Biochemist: How does a small protein grip a surface that mixes greasy side chains, tyrosines and charges? That is the problem at this site on a dual specificity phosphatase from Megamimivirinae.

The target: MKYINESDANMILNNIWLGNKYAACDINFITRYKICRIINVTYDVFNKYDFIDYYVYPLNNDLSHSKLFVQVMDKCSNIIYDSVCKNIPIYIHCKRGHHRSACVLAFFLMKYYQMSLNDAVKIIKTLRTTTFRKNNYMFKSLMQLDKIKYFG

The starting minibinder: MAKKKLTKKQKKRLKKLYRKFLKGGAKKILKLLKKLGDAFKKGDKKKRKKIIRQIRLVLNNIEQFQKSFERRFNN

Structural biologist: Two binder helices have to cover the nonpolar patches while leaving the polar groups a partner or access to water. Every structure and binding outcome we discuss is computed, and none is measured.

Biochemist: Any binding penalty from changing the binder's L to F at position 33 and E to L at position 63?

Structural biologist: Yes, a large predicted penalty. L33, on the first helix, sits against target L13 and I123, while E63, on the second, forms a salt bridge with target K122. The variant has no reliable pose, so crowding and lost charge pairing are only possible explanations.

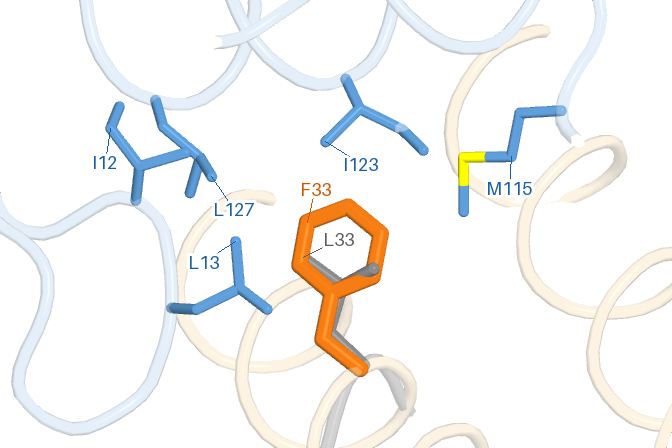
L to F at position 33, overlaid on the earlier pose near target L13 and I123, with the old side chain gray, the new one orange and target residues blue. The close-ups each come from a single predicted structure, whose polar contacts are dashed; only those that persist from model to model count as bonds in the text.

Biochemist: Does binding survive G to T at position 37 and K to L at position 41 intact?

Structural biologist: Yes, and it is predicted to improve, making this the running best. G37 only grazes target Y113, whereas threonine packs against it and forms a hydrogen bond. Position 41 trades a faint touch on target V84 for faint ones on Y81 and C85. Threonine looks the likelier contributor, though neither substitution appears alone.

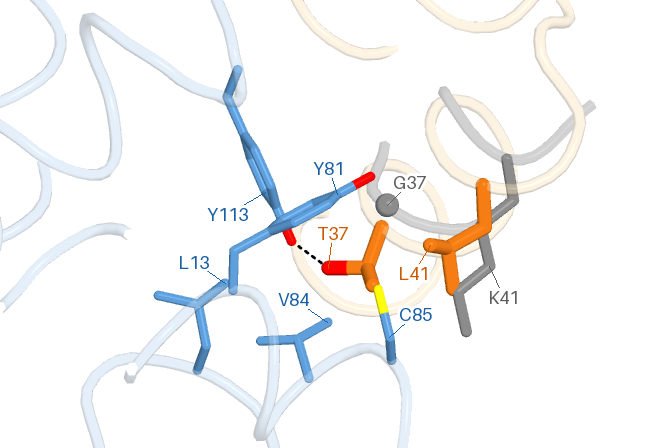
G to T at position 37 and K to L at position 41, with target Y81, V84, C85 and Y113.

Biochemist: Is the effect of I to T at position 29 with F to H at position 40 positive, negative or null?

Structural biologist: Negative, in the prediction. Threonine gives up isoleucine's packing on target L127. Histidine keeps phenylalanine's contact with target Y113 and hydrogen-bonds to Y81, and binder R48 bonds to target Q114, but binder T37 stops packing on Y113. The polar gains apparently don't repay the lost packing.

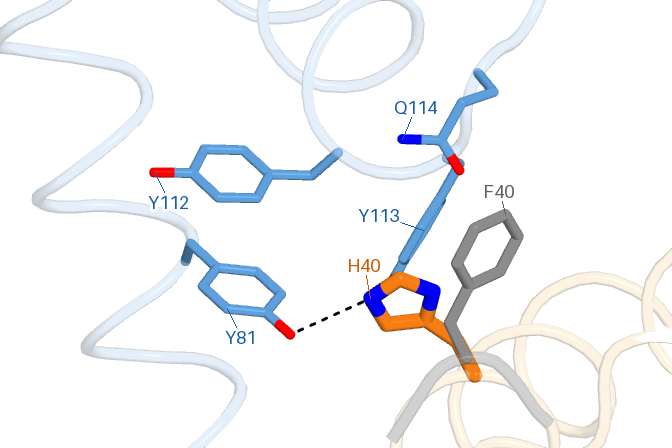
F to H at position 40, with target Y81, Y112, Y113 and Q114.

Biochemist: Are A to W at position 26 and F to W at position 40 expected to enhance or reduce affinity?

Structural biologist: They are expected to reduce it sharply. A26 lies at the edge of target T126 and L127, and F40 rests on target Y113. The tryptophans may be too bulky, but no dependable pose emerges to show it.

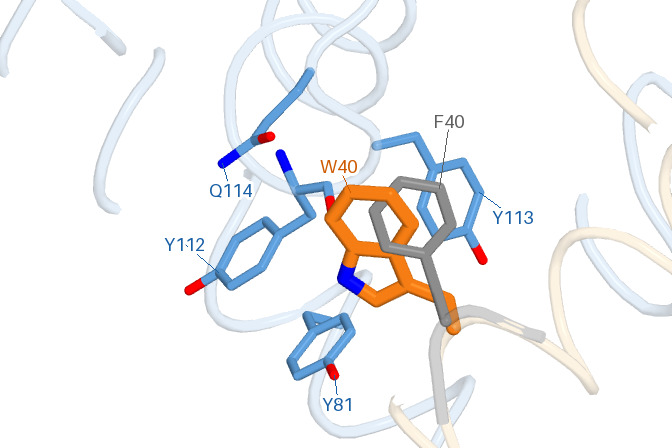
F to W at position 40, with target Y81, Y112, Y113 and Q114.

Biochemist: Any penalty from A to I at position 26 and L to T at position 30?

Structural biologist: A heavy one is predicted. Isoleucine, like alanine, merely brushes target T126 and L127. L30 nestles among target M11, I12, L13 and L127, whereas the shorter, polar threonine hardly reaches L127. Binder F40 picks up contacts, but K15, Y18 and L22 let go of target Y3 and I4.

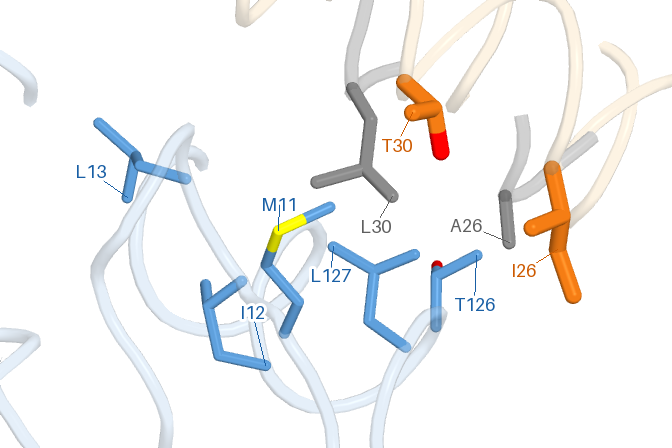
L to T at position 30 and A to I at position 26, with target M11, I12, L13, T126 and L127.

Biochemist: Does binding hold up with R to M at position 19 and L to V at position 30?

Structural biologist: No, the modelled binding weakens greatly. Methionine touches target I4 but forfeits arginine's hydrogen bond to the backbone of Y3. Valine retains only target L127, suggesting that a nonpolar side chain here also needs reach.

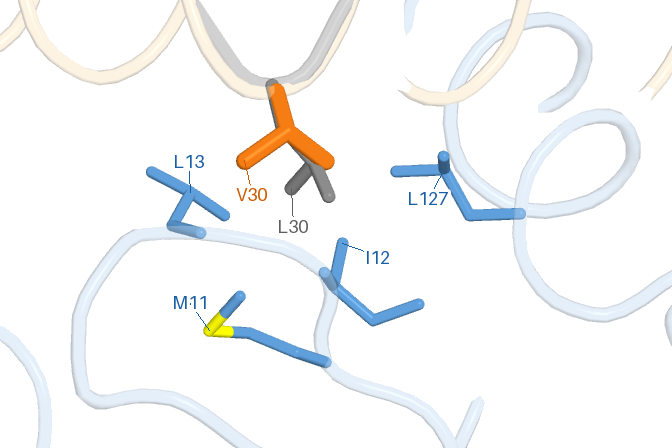
L to V at position 30, with target M11, I12, L13 and L127.

Biochemist: Is L to K at position 30 with E to Q at position 70 positive, negative or null for affinity?

Structural biologist: Strongly negative, as computed. Lysine also keeps only target L127, and binder K15, Y18 and R19 lose target Y3. Position 70 has no lasting contact before or after, so suspicion falls on putting a charge against a greasy patch.

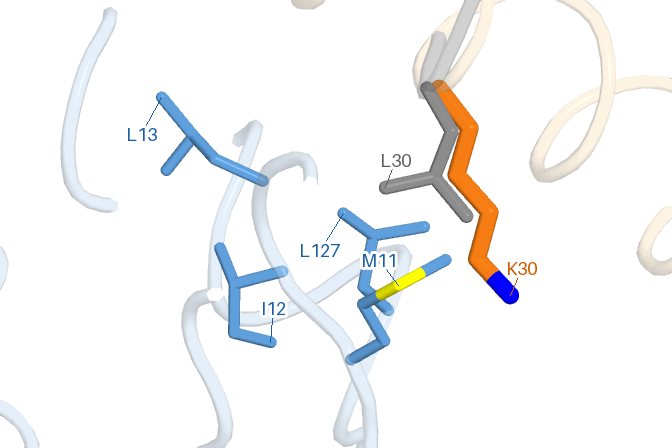
L to K at position 30, with target M11, I12, L13 and L127.

Biochemist: Should E to A at position 63 and N to M at position 74 raise or lower affinity?

Structural biologist: They are expected to lower it. Alanine cannot keep the salt bridge to target K122, and methionine drops asparagine's light touch on target Y3. Either loss could contribute.

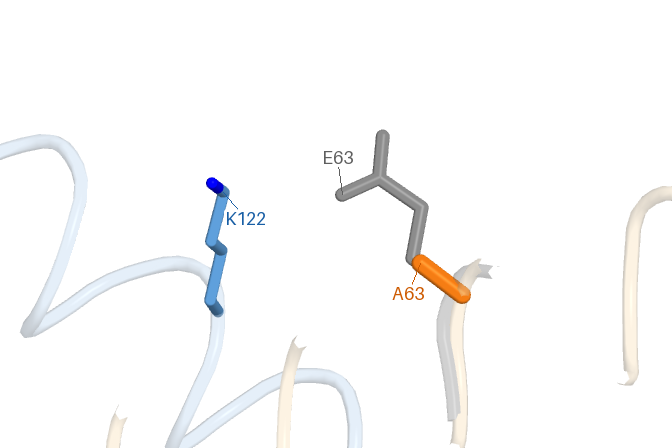
E to A at position 63, with target K122.

Biochemist: Any cost to L to N at position 30 and E to L at position 63?

Structural biologist: Yes, a steep predicted cost. Asparagine leaves the nonpolar patch to hydrogen-bond with the backbone of target N14, probably a poor trade. The salt bridge to target K122 goes too, as does the first helix's hold on target Y3.

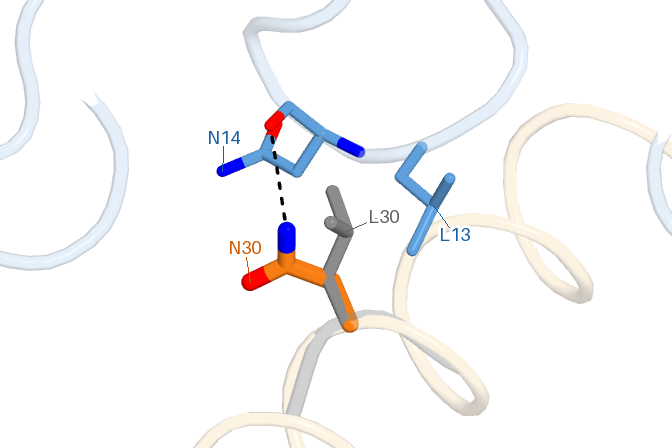
L to N at position 30, with the old binder overlaid on the new pose near target L13 and N14.

Biochemist: Does binding survive R to V at position 48 and F to L at position 69?

Structural biologist: No, it is predicted to fall substantially. On the second helix, R48 skims target Q114 and F69 packs against target Y3. Neither replacement keeps a stable contact, and the binder sits differently. Losing the aromatic pairing may matter.

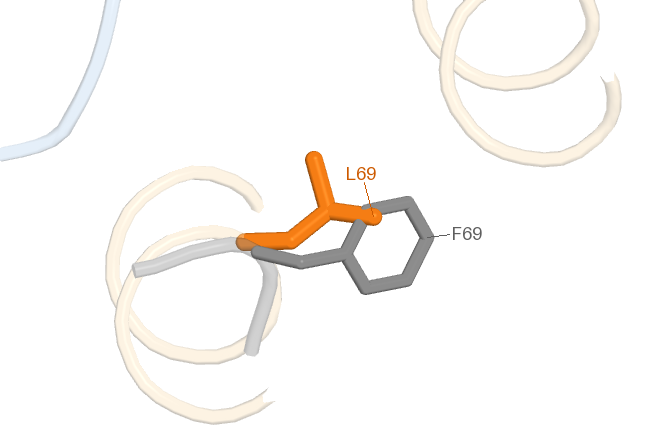
F to L at position 69, with the old binder overlaid on the new pose.

Biochemist: Positive, negative or null for I to Y at position 29 with Q to W at position 66?

Structural biologist: The prediction is strongly negative. I29 leans on target L127, while Q66 has no regular partner. With the two larger rings there is no trustworthy pose, so contacts cannot explain the result.

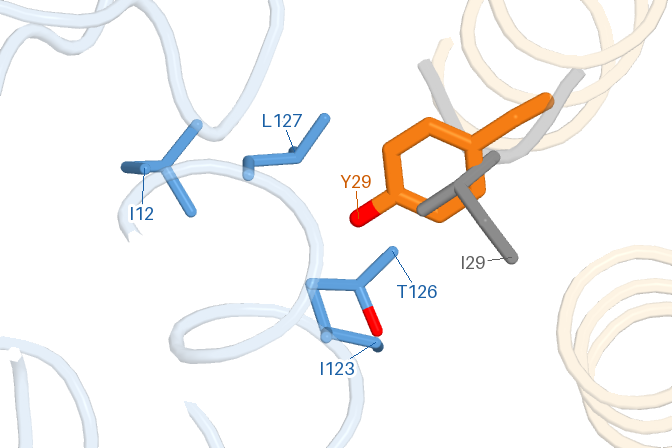
I to Y at position 29, with target I12, I123, T126 and L127.

Biochemist: Would you expect L to V at position 33 and T to I at position 37 to enhance or reduce affinity?

Structural biologist: I expect a large reduction. The pose changes, with position 33 losing target L13 and I123 and position 37 losing target Y113. Valine may be too short, and isoleucine has no hydroxyl for the hydrogen bond.

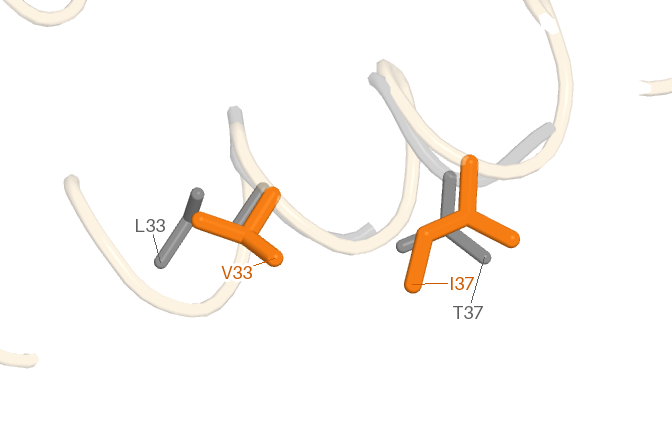
L to V at position 33 and T to I at position 37, with the old binder overlaid on the new pose.

Biochemist: Any penalty from Y to M at position 18 and L to Y at position 30?

Structural biologist: Yes, a large one in the model. Methionine loses the ring's packing on target Y3 and I4, and neighbouring binder residues release them too. Tyrosine at 30 bonds to target N14 but keeps only M11 of leucine's partners, so extra size seems no substitute for fit.

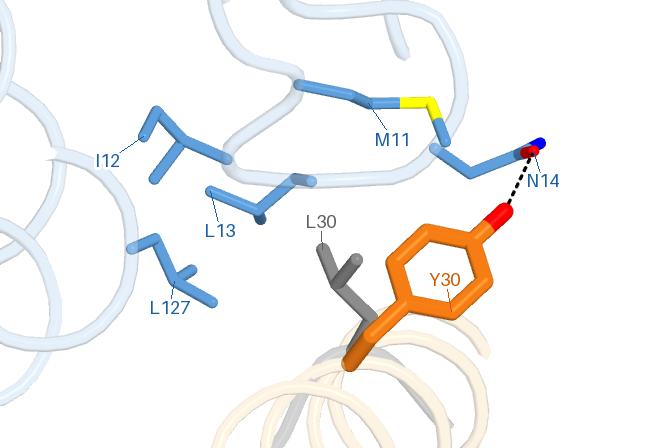
L to Y at position 30, with target M11, I12, L13, N14 and L127.

Biochemist: Does binding stay intact with K to Y at position 15 and T to V at position 37?

Structural biologist: No, predicted binding is far weaker. The binder shifts, losing target Y3 at position 15 and target Y113 at position 37. Valine has threonine's shape without its hydroxyl, which hints that the hydrogen bond matters, although the new tyrosine could be responsible.

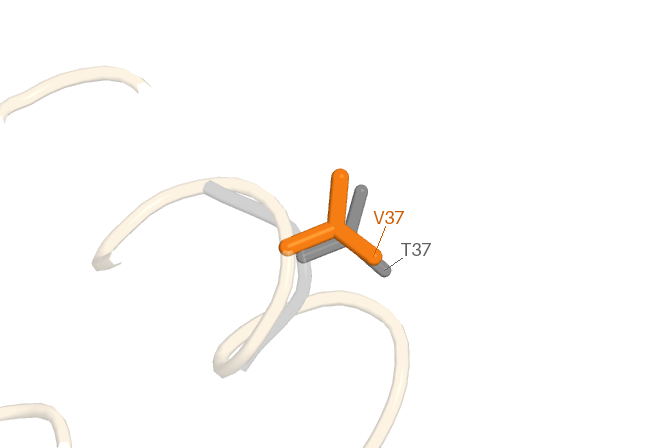
T to V at position 37, with the old binder overlaid on the new pose.

Biochemist: Is the effect of K to L at position 15 and L to Y at position 22 positive, negative or null?

Structural biologist: Positive, by the prediction, and this becomes the running best. Position 15 still packs on target Y3. Y22 keeps the old contact with target I4, extends to T126 and T129, and hydrogen-bonds to the backbone of T126. Spanning those regions plausibly helps, though the credit is shared. Binder L59 gains target T126 and binder N74 bonds to target Y3, while L30's contact with target L13 and the salt bridge to target K122 disappear.

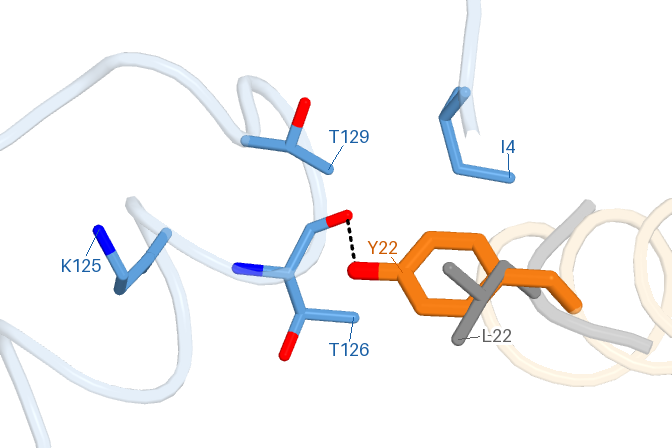
L to Y at position 22, with target I4, K125, T126 and T129.

Biochemist: Are Y to F at position 18 and E to K at position 70 expected to enhance or reduce affinity?

Structural biologist: Neither is expected, so the running best stays. Phenylalanine covers target Y3 and I4 as tyrosine does, and position 70 touches Y3 with either charge. The hydroxyl at 18 appears dispensable.

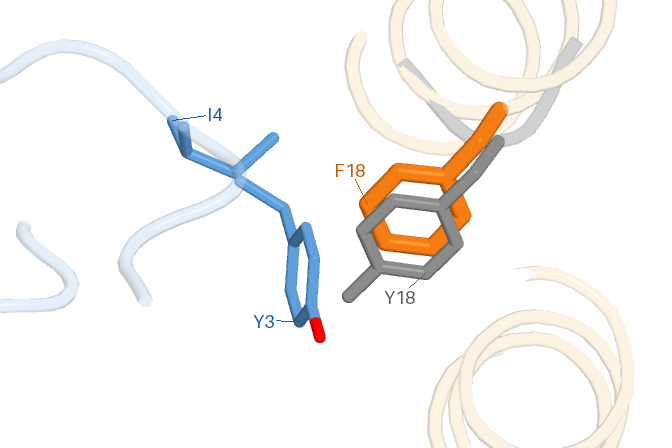
Y to F at position 18, with target Y3 and I4.

Biochemist: Which design comes out best overall?

Structural biologist: The one carrying L15, Y22, T37 and L41, which has a confidently modelled interface and is predicted to bind better than the start.

Its sequence: MAKKKLTKKQKKRLLKLYRKFYKGGAKKILKLLKKLTDAFLKGDKKKRKKIIRQIRLVLNNIEQFQKSFERRFNN

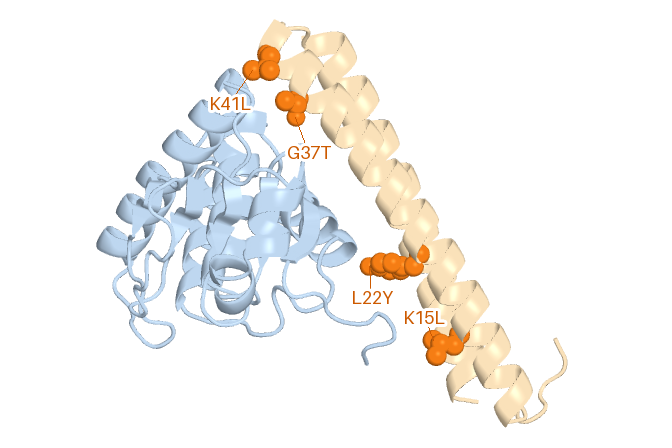
The final complex, with the target pale blue, the binder pale orange and side chains that differ from the start as orange spheres.

Biochemist: So what does this target want from a binder?

Structural biologist: With the caution that substitutions always come in pairs, the predictions favor leucine at 30 against target M11, I12 and L127, flanked by binder I29 and L33. They favor threonine at 37 and phenylalanine at 40 against target Y113, aromatic rings at 18 and 69 beside target Y3, and arginine at 19 for its backbone. Tyrosine at 22 suits the span from target I4 to T126. Binder I55 and L59 on target I123, and R56 paired with target D119, persist but are never varied.

The predictions argue against shorter, polar, charged or aromatic replacements at 30, purely nonpolar ones at 37, and bulkier rings at 29, 33 or 40. Variants without E63 also fare worse, although the best design lacks its salt bridge. New hydrogen bonds look most useful when they add to packing instead of displacing it.